# Substitutions in a nanobody modelled against a PRC-barrel protein

The target, a PRC-barrel domain containing protein from Streptosporangium: MTVENLWTYRAGVFEDESLSVIGFDVETTDGVIGTVDEESNVAGDSFVVADVGFLSFGKRVLLPAAAVTRIDPHARSVHFSLGKEEIEGAPEFDENTYRSPAYRARLDDHYGRLPVA

The starting binder, a 118-residue nanobody (VHH): QVQLVESGGGMVQPGGSLRLSCAASGFTSNINAMSWVRRAPGKGPEWVSTIFWRRGSTNYADSVKGRFTISRDNAKNTLYLQMNSLKPEDTALYYCAAKVPGERPAHWGQGTQVTVSS

A model of the two together, with the target as the first chain:
Amino acid sequence: MTVENLWTYRAGVFEDESLSVIGFDVETTDGVIGTVDEESNVAGDSFVVADVGFLSFGKRVLLPAAAVTRIDPHARSVHFSLGKEEIEGAPEFDENTYRSPAYRARLDDHYGRLPVA
Amino acid sequence: QVQLVESGGGMVQPGGSLRLSCAASGFTSNINAMSWVRRAPGKGPEWVSTIFWRRGSTNYADSVKGRFTISRDNAKNTLYLQMNSLKPEDTALYYCAAKVPGERPAHWGQGTQVTVSS
Repeated sequence: MTVENLWTYRAGVFEDESLSVIGFDVETTDGVIGTVDEESNVAGDSFVVADVGFLSFGKRVLLPAAAVTRIDPHARSVHFSLGKEEIEGAPEFDENTYRSPAYRARLDDHYGRLPVA
Repeated sequence: QVQLVESGGGMVQPGGSLRLSCAASGFTSNINAMSWVRRAPGKGPEWVSTIFWRRGSTNYADSVKGRFTISRDNAKNTLYLQMNSLKPEDTALYYCAAKVPGERPAHWGQGTQVTVSS
């Protein structure tokens, strides 16, 4: 599995490539659990940073682009193939260390079995 | 910039009901979620419920499901928590919190005390 499998949006997910998803709801298989705080649309390094802090008191997690099944601009929601437990168990996002090889290895290990729809 | 003021707390007997209110003021147009969090004596904070602003989706802690209802009145810019079938273990200081995208930490009120005792 290459980094591009996790860190690349699925084909057809964006209707408008200029769309920003900051502030959108994070919709999971268990319903809405948070909101998008930051985004990266860099080729091969695409993801969102989700604020799930109400559930985990300030925790932010990095969610890979490959887990996004649909973006709904009307509802302002980003839909993930992940459940609440997978997201709450994700390695915590730290803006100072999220690029480190150790953190990225933990992300790959945590998310590395995501289904491709 | 966002200011939150809770009200509606008080003393109530077990089995009773209360409705908490949280009035939001300031620059509220960017709020994307609001929550109730409580802190019981001698315990850390416990998340109670969240309402997501645009679609009105709601989530509840298991300990309050079926007894508490979160809601919002857009015209009054006010968050509510209807608390029914109250138990002594619901005794806590209840805080309202609001999330604005890109801002950390969340905005918090000062809290309103709920005491459930005979």

All structures and binding effects were predicted by computation, not measured. Residues are numbered sequentially along each chain, rather than by an antibody scheme.

The site combined strands and loops, offering both hydrophobic and acidic surfaces. In the starting design, binder F52 in CDR2 lay across target V32 to T35, and binder N59 hydrogen-bonded to the backbone of target V32. Target loop residues F54, L55 and F57 rested against the binder framework around W47. Binder R55 formed salt bridges with target D25 and E27, as did binder K99 with target D37 and D51. Binder R54 and R104 sat near target R76 and R60, respectively.

## N32Q

Per the model, N32Q in CDR1 left binding about level with the starting design. Binder N32 had packed against target T35 and hydrogen-bonded to it, whereas the longer glutamine bonded to the backbone of target G23. Elsewhere, binder G102 lost its backbone hydrogen bond to target D37, and binder K65 approached the like-charged target K84. The gains and losses may have roughly cancelled, and the starting design remained the running best.

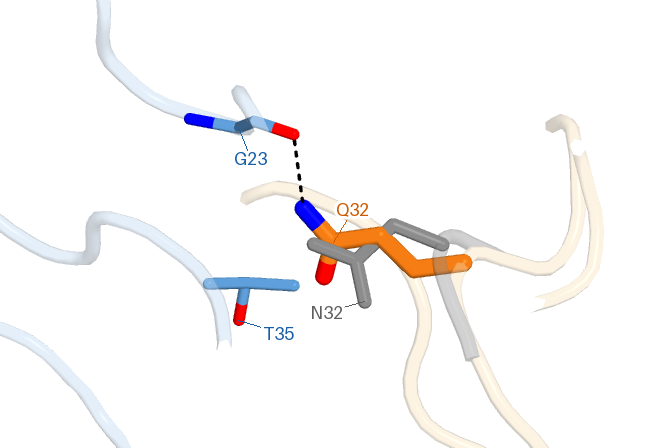
N32Q is shown with the old side chain in gray, the new one in orange, and target G23 and T35 in blue. These views use one predicted model apiece and draw its polar contacts as dashes; the text goes by what most predictions agree on, which may be fewer bonds.

## P101L

Against the target, the P101L variant was predicted to perform better than the running best. The CDR3 proline had rested on target G23, while leucine reached target I22, a plausible hydrophobic partner. Binder K99 gained contact with target F57, and binder P45 shifted from target F57 to L55. The new packing apparently outweighed the loss of polar links from binder K99 and G102 to target D37. P101L was carried forward.

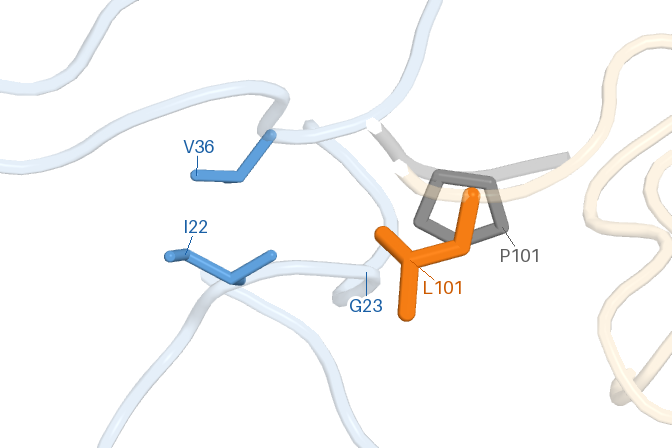
P101L is shown with target I22, G23 and V36.

## T50S

All told, the T50S variant was computed to bind more weakly than the running best. Both threonine and serine at this CDR2 position contacted target F54, but serine lacks a methyl group and may have covered the aromatic ring less well. Binder K99 also lost its contact with target F57. T50 was retained.

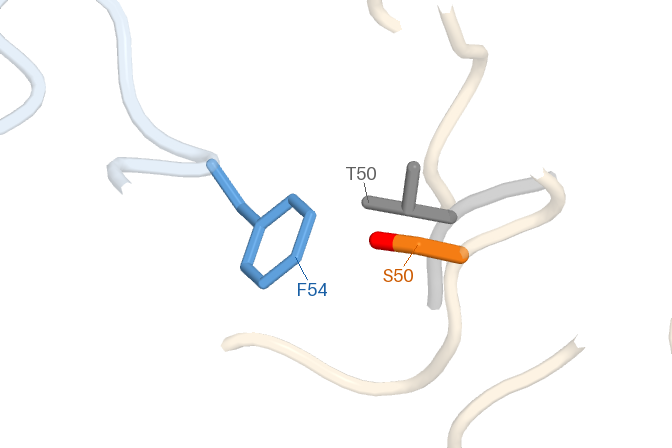
T50S is shown beside target F54.

## N32R

The binder carrying N32R underperformed the running best in predicted binding. Binder N32 had only grazed target G23 and T35. Arginine packed against T35 but brought a positive charge near target R76, a likely source of repulsion. Binder P45 also lost contact with target L55, and a salt bridge gained between binder R104 and target E95 did not compensate. The substitution was dropped.

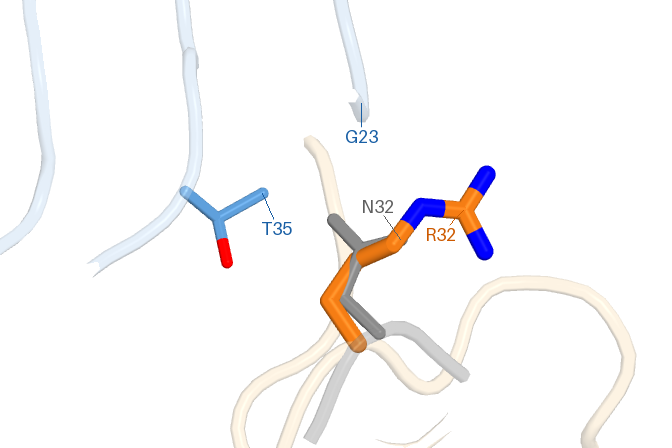
N32R is shown with target G23 and T35.

## S57G

Per the model, binding after S57G fell below that of the running best. Binder S57 in CDR2 had leaned on target V32, whereas glycine made no consistent contact, and binder P45 separated from target L55. Removing the side chain probably cost useful packing and may also have loosened the loop. Serine was kept.

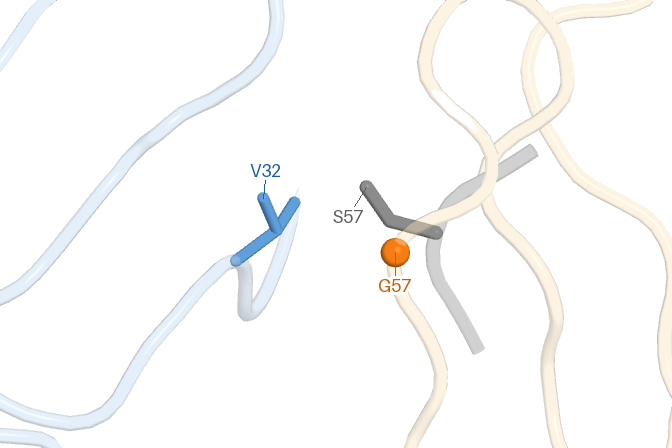
S57G is shown beside target V32.

## F52H

Against the target, the F52H variant performed far worse than the running best in the prediction. Binder F52 had spanned target V32, I33, G34 and T35 and also touched target F54. With histidine, the binder could not be placed reliably, so no new contacts could be assigned. A smaller, more polar ring presumably suited this largely nonpolar patch poorly. F52 was retained.

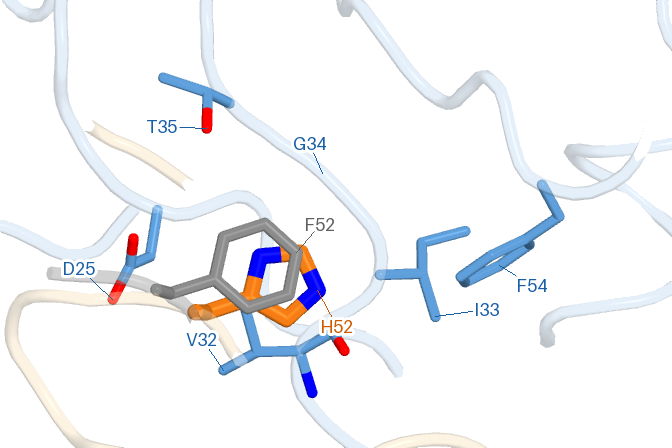
F52H is shown with target D25, V32 to T35, and F54.

## N32Q again

All told, N32Q, now combined with P101L, was predicted to bind the target more strongly than the running best. Glutamine, like asparagine, only brushed target G23 and T35, so its own contacts did not explain the gain. Binder K99 recovered its salt bridge with target D37 while leaving target F57, and binder P45 lost contact with target L55. The benefit may therefore have been indirect. The same substitution had been neutral in the starting design, suggesting that its effect depended on the surrounding sequence. N32Q was carried forward with P101L.

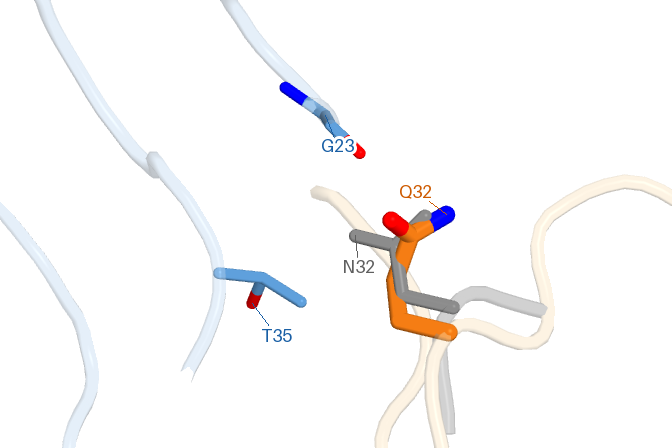
N32Q is shown beside target G23 and T35.

## A97F

Carrying A97F, the binder fell short of the running best in modelled binding. Binder A97, at the base of CDR3, had made no stable target contact, and phenylalanine reached target F57. Binder R104 also paired with target E95. However, binder T50 and F52 lost contact with target F54, as did binder R55 with target A75. The bulky ring seemed to gain its contact by disturbing the neighbouring fit, and alanine was kept.

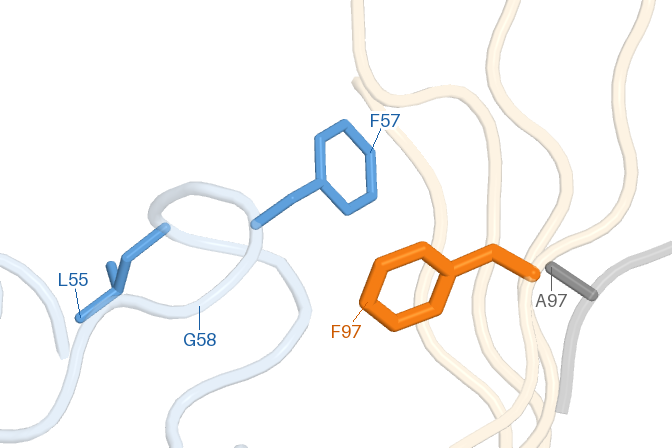
A97F is shown with target L55, F57 and G58.

## K99F

Per the model, K99F moved binding sharply downward from the running best. The CDR3 lysine had formed salt bridges with target D37 and D51 and packed against D51. The variant yielded no dependable bound arrangement. Phenylalanine cannot balance those acidic side chains, and the nearby hydrophobic target loop apparently offered no adequate alternative. The substitution was discarded.

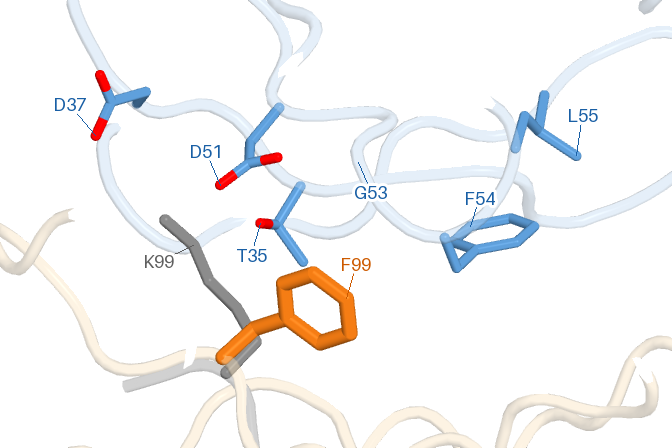
K99F is shown with target T35, D37, D51, G53, F54 and L55.

## F52L

Against the target, the F52L variant was computed to perform far worse than the running best. Leucine still touched target V32 and G34 and added D25, but gave up target I33, T35 and F54. Binder T50 also lost contact with target F54. Together with F52H, this suggested that neither hydrophobicity nor a ring alone sufficed, and that the strand favored a broad, flat, nonpolar face. F52 again stayed.

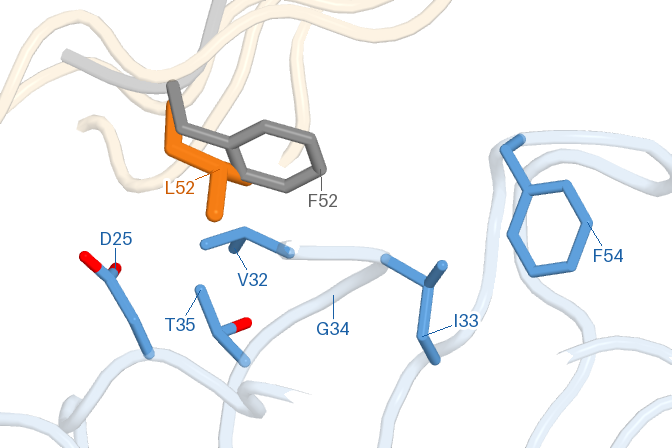
F52L is shown with target D25, V32 to T35, and F54.

## K99D

All told, the K99D variant was expected to bind much more weakly than the running best. Its position on the target was too uncertain to describe. Aspartate reversed the charge that had paired with target D37 and D51, probably replacing attraction with repulsion. Lysine was retained.

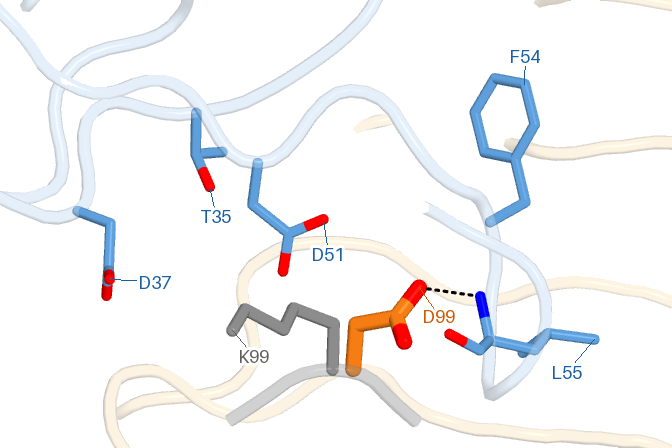
K99D is shown with target T35, D37, D51, F54 and L55.

## K99R

The binder with K99R trailed the running best in predicted binding. Arginine preserved the packing and salt bridge with target D51 but lost the bridge to target D37. Keeping the positive charge may explain why the penalty was milder than for phenylalanine or aspartate, although the broad guanidinium group seemed to fit less well than lysine's compact amine. It was not adopted.

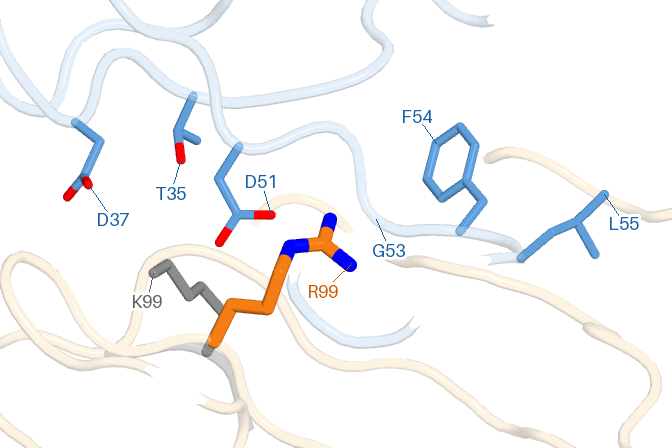
K99R is shown with target T35, D37, D51, G53, F54 and L55.

## L101I

Per the model, binding after L101I dropped far below that of the running best. Binder L101 had rested on target G23 in this background, whereas isoleucine held no persistent contact. Binder K99 lost its packing against target D51, although binder Q32 gained contact with target T35. Isoleucine branches closer to the backbone than leucine, which may have altered the CDR3 conformation despite their equal size. L101 was kept.

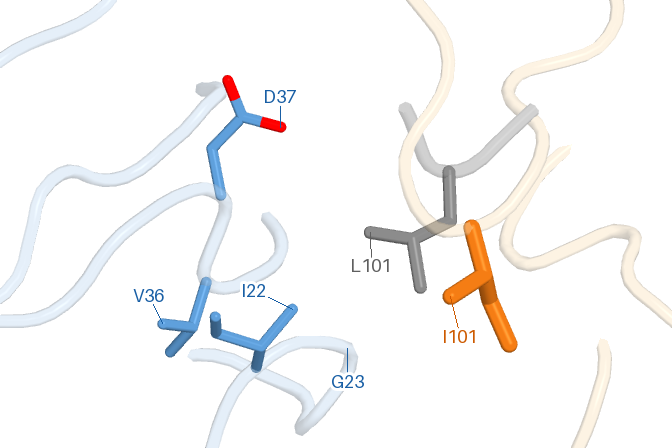
L101I is shown with target I22, G23, V36 and D37.

## K99N

Against the target, the K99N variant was predicted to fare far worse than the running best. The short, neutral asparagine scarcely reached target D51 and could not reproduce lysine's salt bridges. Binder T50 and F52 also separated from target F54, and binder R55 from target A75. These losses suggested that the lysine helped seat CDR2 as well as its own loop. K99 remained.

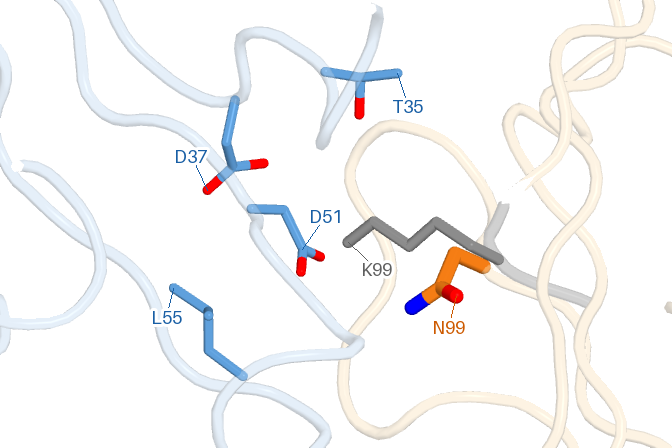
K99N is shown with target T35, D37, D51 and L55.

## R54N

All told, the R54N variant bound more strongly than the running best in the model. Binder R54 in CDR2 had pressed against target R76, placing like charges together. Asparagine instead hydrogen-bonded to target D25, R76 and the G23 backbone, while packing against D25 and R76. Its neutral amide can both donate and accept hydrogen bonds, which probably suited this patch of mixed charge while relieving repulsion.

Elsewhere, binder V37 gained contact with target L55, binder K99 with target F57, and binder R104 formed a salt bridge with target E95. R54N was carried forward with N32Q and P101L.

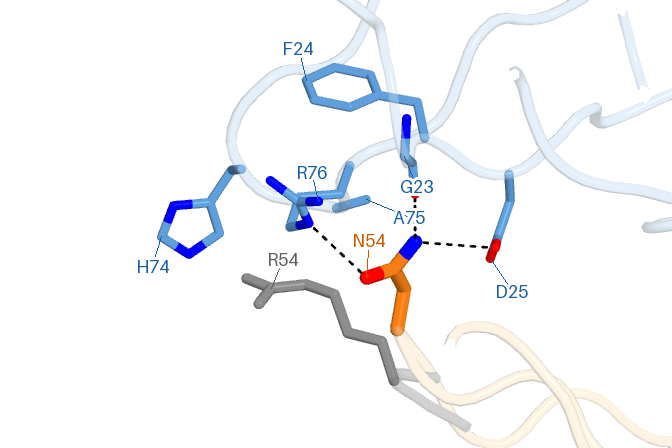
R54N is shown with target G23, F24, D25, H74, A75 and R76.

## N54G

The binder carrying N54G underperformed the running best in computed binding. Glycine lost asparagine's hydrogen bonds and only skimmed target D25 and A75. Binder R55 lost its salt bridge with target D25, and binder K99 its contact with target F57. Because glycine also avoids repulsion from target R76, the result implied that asparagine contributed more than the removal of a charge. N54 was retained.

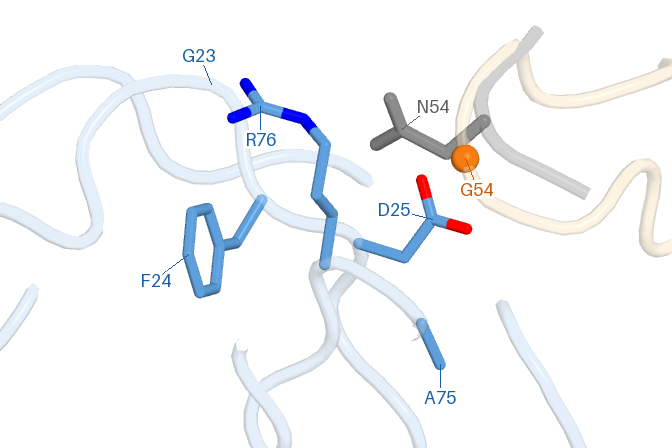
N54G is shown with target G23, F24, D25, A75 and R76.

## M34I

Per the model, binding after M34I moved neither clearly up nor down relative to the running best. Both side chains at this CDR1 position made only marginal contact with target F57. Binder S35 gained a hydrogen bond to the backbone of target F54, while the salt bridges from binder R55 to target D25 and from binder R104 to target E95 disappeared. These changes may have offset one another, and methionine was kept.

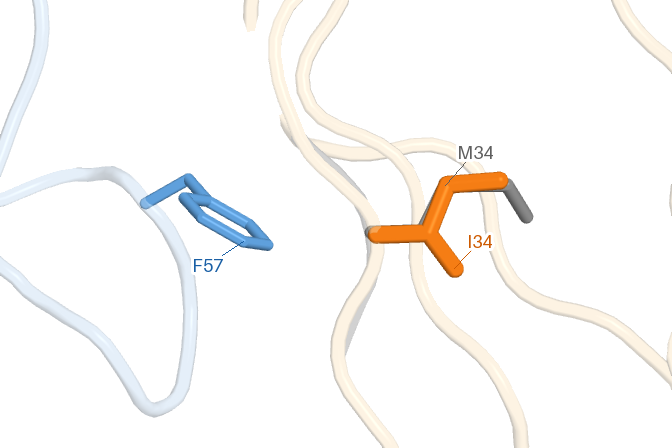
M34I is shown beside target F57.

## The resulting design

The best design overall carried N32Q, R54N and P101L. It was predicted to bind far better than the starting design, with a confidently modelled interface.

Its sequence: QVQLVESGGGMVQPGGSLRLSCAASGFTSNIQAMSWVRRAPGKGPEWVSTIFWNRGSTNYADSVKGRFTISRDNAKNTLYLQMNSLKPEDTALYYCAAKVLGERPAHWGQGTQVTVSS

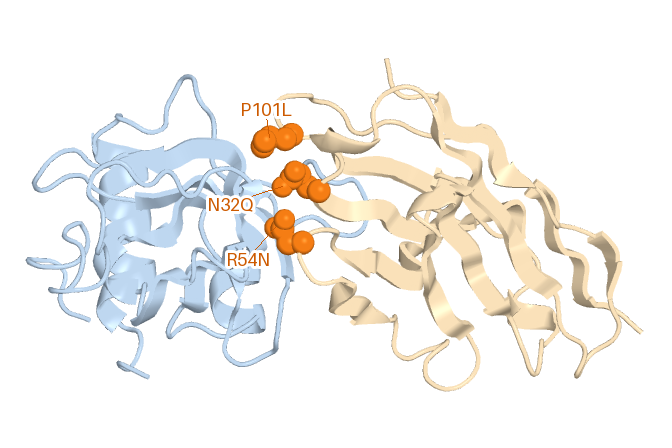
The whole final complex is shown with the target in pale blue, the binder in pale orange, and the side chains changed by N32Q, R54N and P101L as orange spheres.

## What this target wants from a binder

The predictions favored an interface anchored by binder F52 and K99. Position 52 did best with a flat, nonpolar aromatic ring over target V32 to T35. Position 99 did best with lysine facing target D37 and D51, where arginine was a poorer match and neutral or acidic replacements were far poorer. In the final model, binder V37, P45 and W47 covered part of the target's hydrophobic loop, and binder R55 paired with target D25 and E27, although these positions were never varied.

Around the anchors, the predictions favored leucine at binder 101 against target I22 and G23, and a neutral, hydrogen-bonding asparagine at binder 54 beside target D25 and R76. Glutamine at binder 32 helped once L101 was present. They disfavored arginine near target R76 at binder 32 or 54, the β-branched isoleucine at binder 101, a bulky ring at binder 97, and trimming the side chains of binder T50 or S57.